The target is the transcription termination/antitermination protein NusG from Candidatus Nardonella dryophthoridicola: MKKWYVIKIFSKFKNNIIKNIFNFNKNISLYKYFIDKIVFFNYNKYNYNNNCIYLNFFINNYTIKYINNIPNVLGFINKNKYNYPLYIDDKYINNILISEYNIKLISNKFLKKNDKIIIKNSEFYNFLGTIKKIDFDNFDLVVKIFLLGKKKYVKLNFYEIKKINYYENKTYC

The starting design is a 66-residue minibinder: MRLRDLPEVSLDEFLDRYDRGDVRPVIVRLDDGSRAVIFVAFSSRRGDSRLAAVVLEFLTPEELER

This is the structural model for those sequences.
């Protein structure tokens, strides 16, 4: 059964490590450790080091050895007294991913003009807004909100919003 | 719009786009010929910390037709 595990990495080499994780599928005759999902984090602009990768895959002695032998992988974070990796609770991962998972299952949607969003990181936290402009080059968008009964346009980064789309269509449930 | 109408990129190109902050959905063709849809989720954490999660999920040919 596939479970969620956490590995510690040197974040400088994150992209190479992700490529090596996917490339081991070429070298396997055993289909059971094929990766279902991978989650990794990035925090731009402030040199935040994202030194963990979450993997949903089959764990066994072969797959453990394979992951540990990837250059710049430091090992699994949570291990028992025999150095065997412990899985993490699916509820923890599912809570982090609930909005993204619903977006993925429902549609190929991306940010578009007139999309409805919730503001998640600014002085307008939890305000509802409508996208009016998107700058994919600068990672910014202009959102219309209502403040004290008047419309206001605010400039936000893509990381400061959450798209509202998985509760608006009954077919998504 | 169908999933197969998304731009198809290599894993290297996706990672480069993600490092530049391009979070639009793409289909990634992996080295073994399999495909995955990538979405970027934004954390709702408060304060100065900003986190984005990348999820790759492999697609069956049937899912690509949807």
């Amino acid at each position: 059964m596939k479970k969620w595990y956490v590995i510690k990495i040197f974040s400088k080499f994150k992209n190479n490590i992700i490529k090596n994780i996917f490339n081991f599928n070429k070298n396997i005759s055993l289909y059971k450790y094929f990766i279902d999902k991978i989650v990794f984090f990035n925090y731009n602009k402030y040199n935040y080091n994202n030194n963990c990768i979450y993997l949903n895959f089959f764990i066994n002695n072969y797959t453990i050895k394979y992951i540990n032998n990837i250059p710049n992988v430091l090992g699994f974070i949570n291990k028992n007294k025999y150095n065997y990796p412990l899985y993490i609770d699916d509820k923890y991962i599912n809570n982090i991913l609930i909005s993204e998972y619903n977006i993925k299952l429902i549609s190929n949607k991306f940010l578009k003009k007139n999309d409805k969003i919730i503001i998640k990181n600014s002085e307008f936290y939890n305000f509802l807004g409508t996208i009016k402009k998107i700058d994919f080059d600068n990672f910014d968008l202009v959102v219309k909100i209502f403040l004290l009964g008047k419309k206001k346009y605010v400039k936000l980064n893509f990381y400061e919003i959450k798209k509202i789309n998985y509760y608006e269509n009954k077919t998504y449930c | 719009m169908r999933l197969r109408d998304l731009p198809e990129v290599s894993l290297d190109e996706f990672l480069d786009r993600y490092d530049r902050g391009d979070v639009r959905p793409v289909i990634v063709r992996l080295d073994d010929g399999s495909r995955a849809v990538i979405f970027v989720a934004f954390s709702s954490r408060r304060g100065d910390s900003r986190l984005a999660a990348v999820v790759l999920e492999f697609l069956t040919p049937e899912e690509l037709e949807r």

The site comprises a target helix carrying N15, I18, K19 and F22, a strand running from D36 to Y43, and a flanking surface around L97, E100 and I103. The binder's third strand pairs with the target strand, while its first helix lies against the target helix. All structures here are predictions, and every outcome is inferred from them without measurement. Mutations always refer to the binder, and each round is made on the current lead, initially the starting design.

Round 1 tests L3S + F58M. Binder L3 is a loop residue with no stable target contact, while F58, in the third strand, rests against target F22, I35 and D36. The modelled interface deteriorates, and the pair is dropped. The variant cannot be placed reliably on the target. Flexible methionine may fill this hydrophobic patch less well than a ring, although losing L3 could also affect the fold.

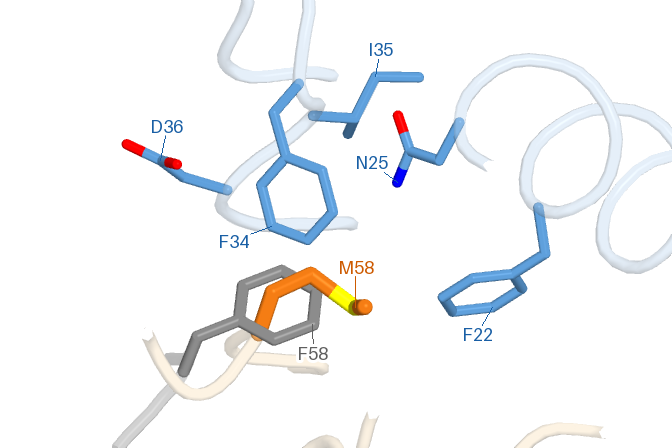
F58M near target F22, I35 and D36, with the old side chain in gray, the new one in orange and target residues in blue. Each close-up shows one of several predicted models, with close polar atoms joined by dashes; the description keeps to bonds found in a majority of the models.

Round 2 combines F42Y + S49G + A53S. Binder F42, in the second strand, contacts target Y159, loop residue S49 grazes target N121, and A53, in the third strand, sits against target F41. Predicted affinity is lower, so none is kept. No dependable binding mode emerges. Added hydroxyls may be costly beside aromatic partners, and glycine may loosen the loop, but these effects cannot be separated.

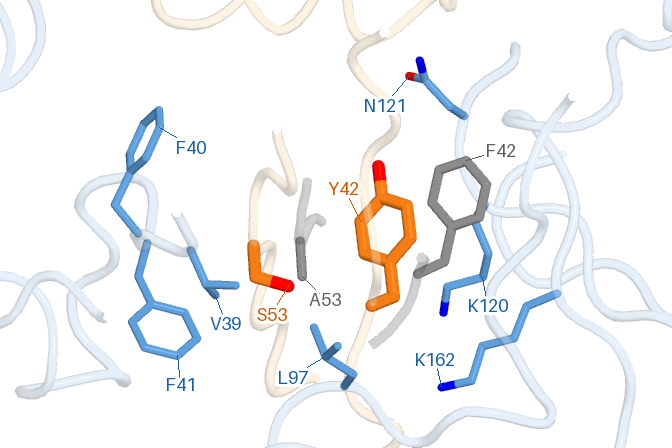
F42Y and A53S, with target residues including V39, F40, F41 and L97.

Round 3 introduces D32N at a loop position that only brushes target K26. The modelled interface improves, and this variant becomes the current lead. Binder N32 hydrogen-bonds to the backbone of target K26, plausibly because an amide can donate a hydrogen bond where a carboxylate cannot. The binder also shifts, bringing its V28, L56 and F58 against target F22, F40 and I38, respectively.

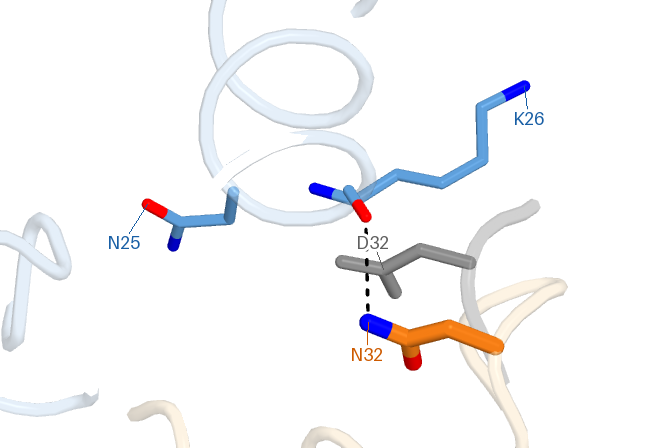
D32N beside target N25 and K26, with the old binder superimposed on the new pose.

Round 4 tests L15F + A41P. Binder L15, in the first helix, lies against target N15 and K19, and A41, in the second strand, touches target Y101. The pair is discarded because predicted affinity is lower. Its placement on the target is uncertain. Proline lacks a backbone NH and could disrupt the strand, though the larger ring at position 15 is not excluded as a cause.

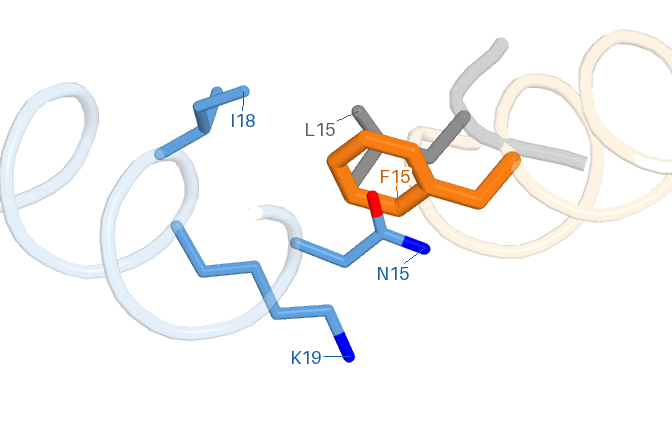
L15F with target N15, I18 and K19.

Round 5 makes L30N in the first strand, where the leucine contacts target F22 and N25. The modelled interface is essentially unchanged, and the current lead stands. In a shifted pose, binder N30 hydrogen-bonds to the backbone of target F22, which may offset the lost hydrophobic contact.

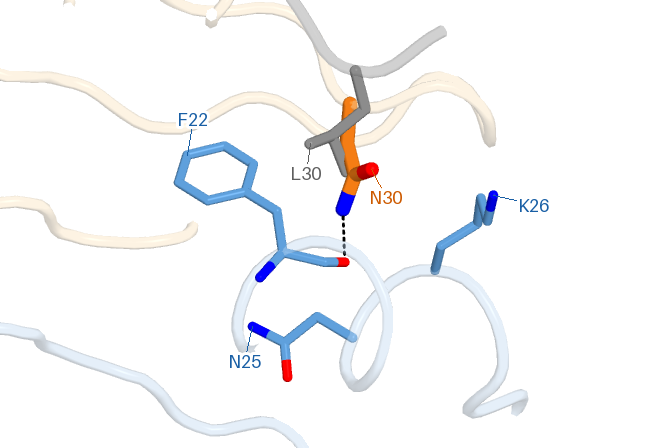
L30N with target F22, N25 and K26.

Round 6 combines S34N + A52L + A53P. Binder S34, in the second strand, has no consistent partner. In the third strand, A52 pairs through its backbone with target N42, and A53 contacts target F41. The modelled interface deteriorates, and the set is rejected. The prediction yields no trustworthy arrangement. A proline within the pairing strand is a likely culprit, although it is not tested alone.

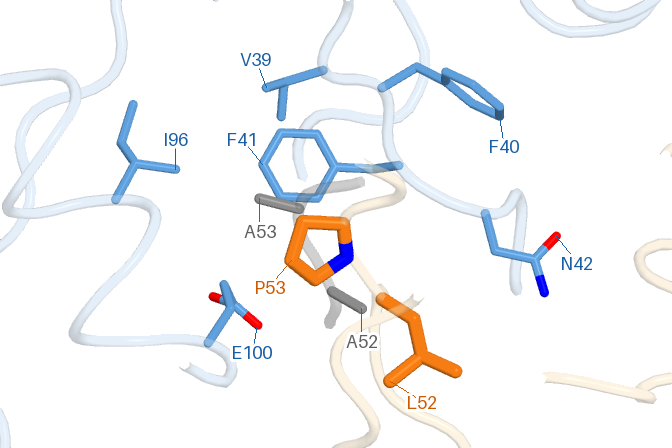
A53P and A52L with target V39, F40, F41 and N42.

Round 7 tests D22N + L51P. Binder D22 is a loop residue without a steady partner, and L51, at the start of the third strand, touches target N44. Predicted affinity stays about level, so the current lead is retained. Binder N22 still has no partner, P51 just reaches target N42, and binder V28 leaves target F22 as the pose shifts. The end of a strand may accommodate proline more readily than its middle.

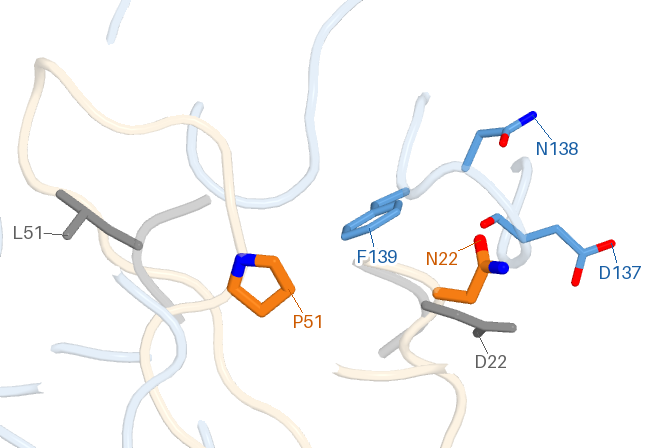
L51P and D22N with target D137, N138 and F139, the old binder superimposed on the new pose.

Round 8 pairs R24K + L56F. Binder R24, in a loop, makes no lasting contact, whereas L56, in the third strand, nestles among target F22, I38 and F40 and shares backbone hydrogen bonding with I38. Predicted affinity is lower, and neither mutation is kept. The complex is not modelled with confidence. Since R24K is conservative, crowding by the ring at position 56 is the more plausible explanation.

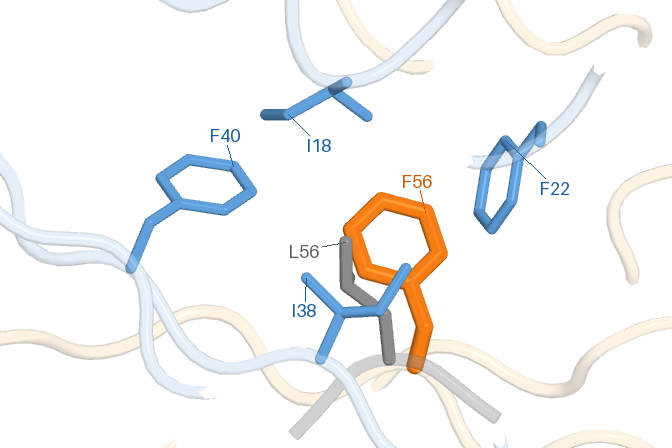
L56F among target I18, F22, I38 and F40.

Round 9 tests L15F + L30G, replacing the leucine that contacts target N15 and K19 and the one that contacts target F22 and N25. The modelled interface improves, and both enter the current lead. Binder F15 lies against target N15 and I18, while G30 barely reaches target F22 and N23. The pose shifts, binder D31 gains a backbone hydrogen bond to target N23, and binder D19 loses its bond to target N15. A broader ring and a closer loop approach may both contribute. The result also points toward A41P as the problem in round 4.

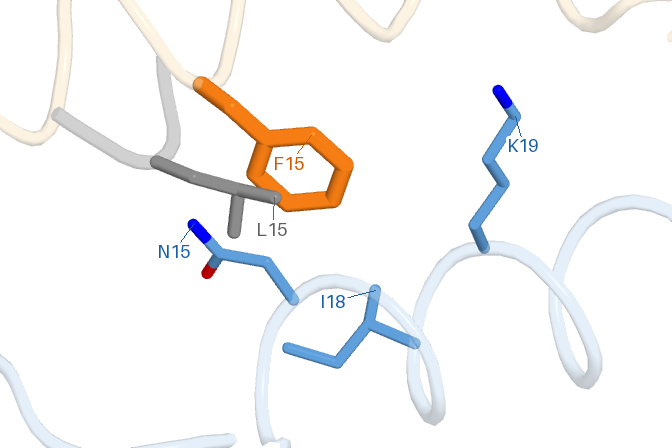
L15F beside target N15, I18 and K19.

Round 10 makes L56N + F58T in the third strand. Binder L56 contacts target F22, I38 and F40, and F58 contacts target F22, N25, I35, D36 and I38. Their backbones pair with target I38 and D36, respectively. The modelled interface deteriorates, leaving the current lead in place. The binder adopts a different pose in which neither new residue holds a contact. Small polar side chains probably cannot anchor the strand on this hydrophobic surface.

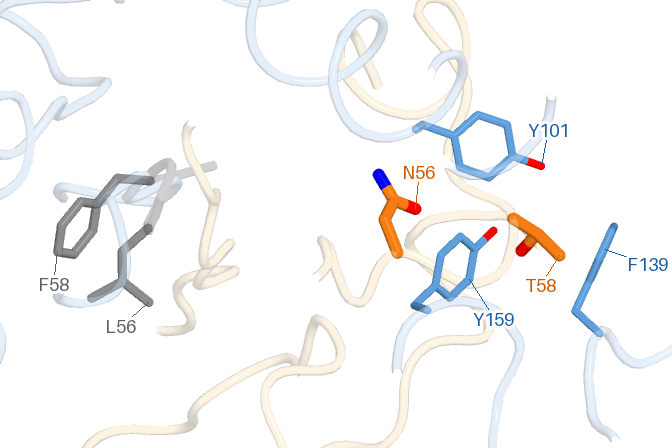
F58T and L56N with target Y101, F139 and Y159, the old binder superimposed on the new pose.

Round 11 introduces D31W at a loop residue that hydrogen-bonds to target N23 through both backbone and side chain. Predicted affinity is lower, and the aspartate stays. Binder W31 finds no stable partner, although binder F15 gains contact with target K19 in the shifted pose. The lost hydrogen bonding probably outweighs that gain.

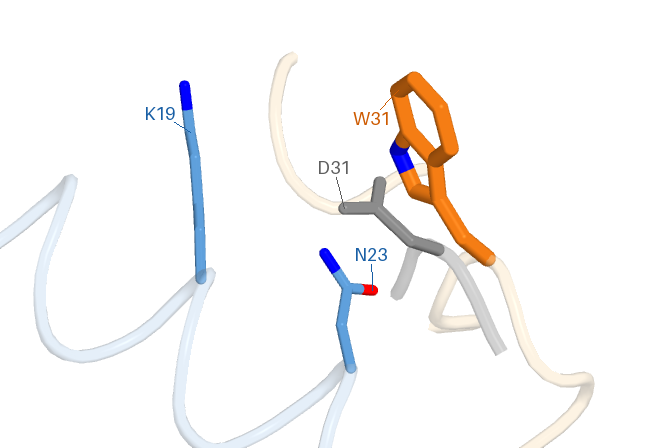
D31W with target K19 and N23.

Round 12 combines L11Y + V55I. Binder L11, in the first helix, contacts target K19 and F22, and V55, in the third strand, contacts target V39. The modelled interface deteriorates, so the pair is set aside. Binder Y11 touches target I18, K19 and F22 and hydrogen-bonds to the backbone of target N15 and K19, while I55 adds target L97. The pose shifts, with binder F15 reaching target F40 and binder F42 leaving target Y159. These mostly added contacts do not explain the result.

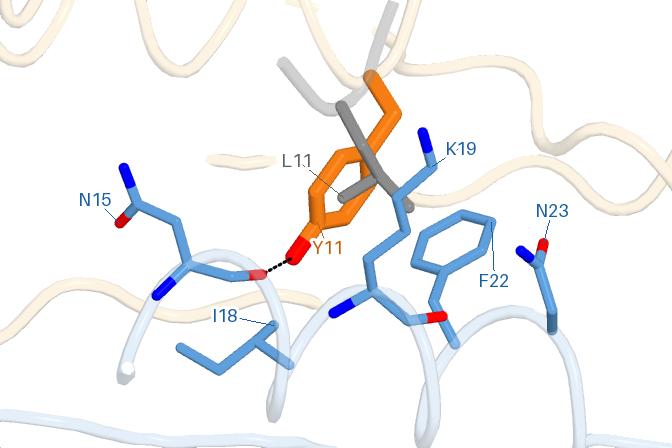
L11Y with target N15, I18, K19, F22 and N23.

Round 13 makes G21I at a loop position with no regular target contact. Predicted affinity is far lower, and the glycine is retained. No reliable pose is found. Glycine can adopt backbone angles that branched isoleucine cannot, so the mutation may distort the binder's own fold.

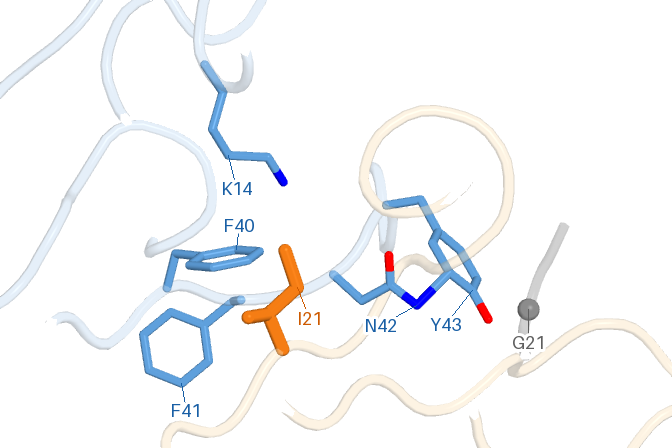
G21I with target K14, F40, F41, N42 and Y43, the variant superimposed on the earlier design's pose.

Round 14 tests L11Y + F15Y + F42L. Binder L11 contacts target K19 and F22, F15 contacts target N15 and I18, and F42 contacts target Y159. There is no appreciable change in predicted affinity, and the current lead holds. Binder Y11 hydrogen-bonds to target N15 and spreads over I18, K19 and F22. Binder Y15 keeps only target N15, and L42 grazes target I98. With a shift in pose, binder R24 and F39 reach target F139 and I106, respectively. Gains and losses may cancel.

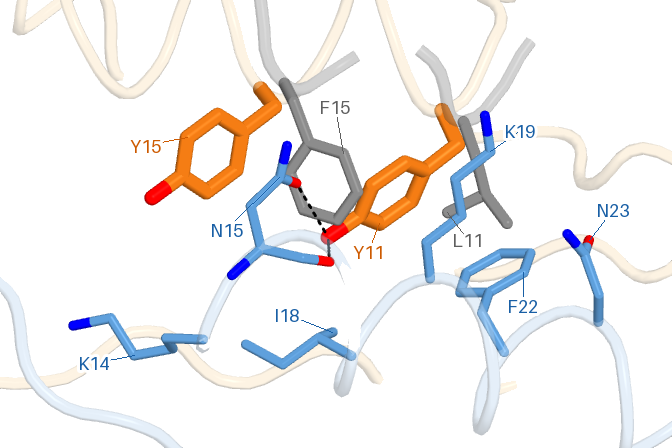
L11Y and F15Y with target N15, I18, K19 and F22.

Round 15 pairs F39E + E57T. Binder F39, in the second strand, lies against target I103 and K104, while E57, in the third, contacts target K37 and forms a salt bridge with target K104. The modelled interface improves, and both are carried forward. In the shifted pose, binder E39 has no steady partner, and T57 keeps the contact with target K37 and adds a hydrogen bond to it. Threonine's preference for strands may help, but neither mutation can be credited alone.

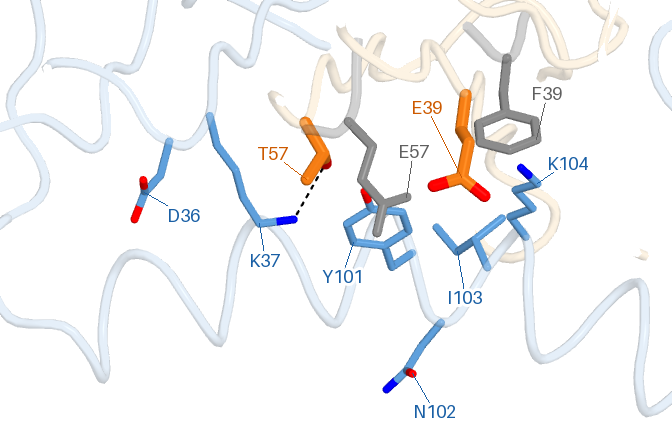
E57T and F39E with target D36, K37, I103 and K104.

Round 16 combines S34V + V55I + L56I. Binder S34 skims target F22, N25 and Y33, V55 contacts target V39, and L56 contacts target F22, I38 and F40. Predicted affinity is higher, making this the current lead. Binder V34 settles against target Y33 and I55 adds target I103, while I56 gives up target F40 but keeps F22, I38 and its backbone pairing. As the pose shifts, binder L11, A41 and S43 gain target I18, I103 and Y101, respectively. All three new side chains are beta-branched and hydrophobic, which probably suits both the strands and their partners. V55I also appeared in round 12, so its own effect is unresolved.

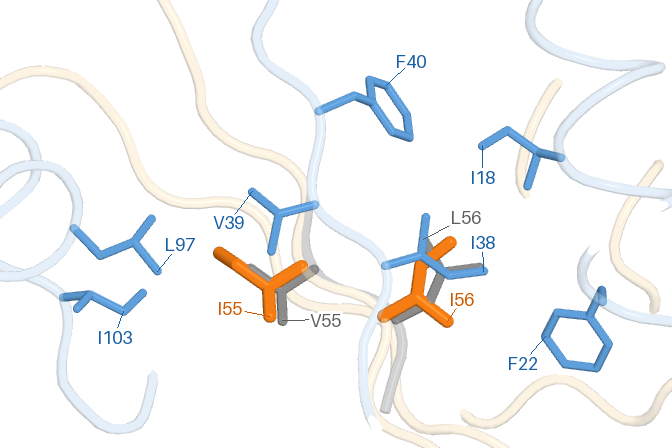
L56I and V55I with target F22, I38, V39, F40 and I103.

Round 17 tests A52F + L64A. Binder A52 pairs through its backbone with target N42, and L64, in the terminal loop, has no persistent contact. The modelled interface deteriorates, and both are dropped. Binder F52 keeps the pairing and leans on target N42 and F139, while A64 still has no partner. Binder L51 gains target F41, but binder F15, A41 and S43 lose target K19, I103 and Y101, respectively. The ring may push the binder off these contacts, though L64A could contribute.

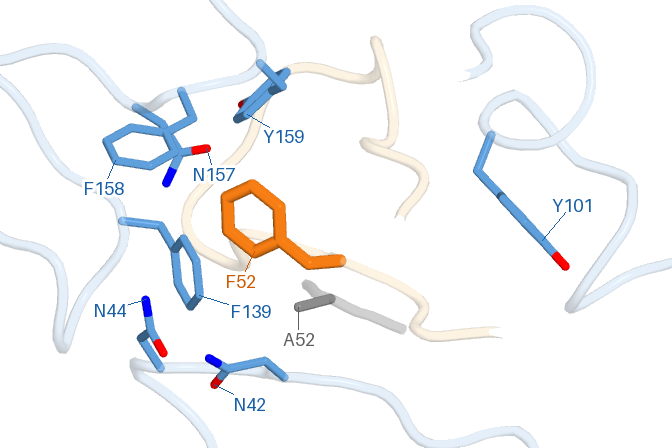
A52F with target residues including N42, N44, F139 and Y159.

Round 18 introduces S44F at a loop residue whose backbone and side chain hydrogen-bond to the backbone of target E100. Predicted affinity is lower, so the serine remains. Binder F44 instead meets target F139 and N157, and binder L51 gains target F41. The shift separates binder A41, R45 and A53 from target I103, E100 and Y101, respectively, suggesting that the serine fastens this side of the interface.

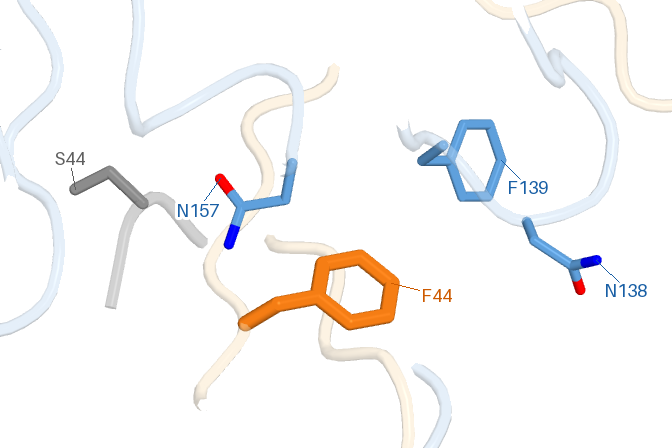
S44F with target N138, F139 and N157, the old binder superimposed on the new pose.

The best design overall is the round 16 variant: MRLRDLPEVSLDEFFDRYDRGDVRPVIVRGDNGVRAVIEVAFSSRRGDSRLAAVIITFLTPEELER

It carries L15F + L30G + D32N + S34V + F39E + V55I + L56I + E57T. Its interface is confidently modelled, and its predicted affinity is far higher than that of the starting design.

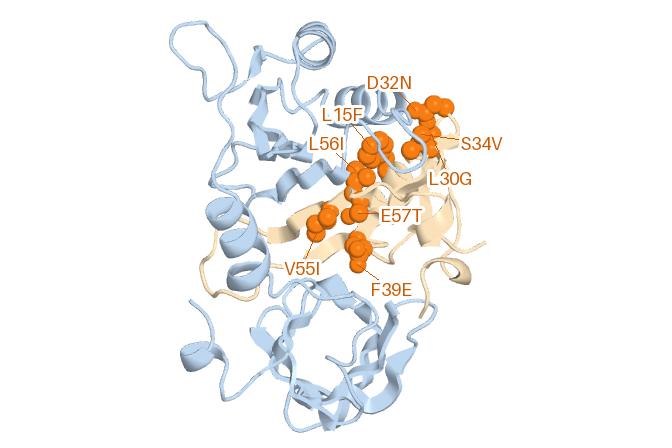
The final complex, with the target in pale blue, the binder in pale orange and side chains that differ from the start as orange spheres.

For this target, the predictions favor a binder strand, here positions 51 to 58, that pairs with the backbone of target D36, I38, F40 and N42. That strand does best with alanine at 52 and 53, branched aliphatic residues at 54 to 56, and phenylalanine at 58, covering target F22, I35 and I38. Threonine at 57 suits target K37. On the binder helix, L11 and F15 cover target I18, K19 and F22, while D12 forms a salt bridge with target K19. At the edges, the models favor compact hydrogen-bonding residues: binder D31 and N32 near target N23 and N25, and binder S44 at target E100, where binder R45 and R50 supply complementary charge.

The clearest changes to avoid, each tested alone, are a branched residue in place of binder G21 and large aromatics in place of binder D31 or S44. Evidence from combined mutations also argues against proline at binder positions 41 and 53, bulky residues at 52, a ring at 56, and small polar residues at 56 and 58.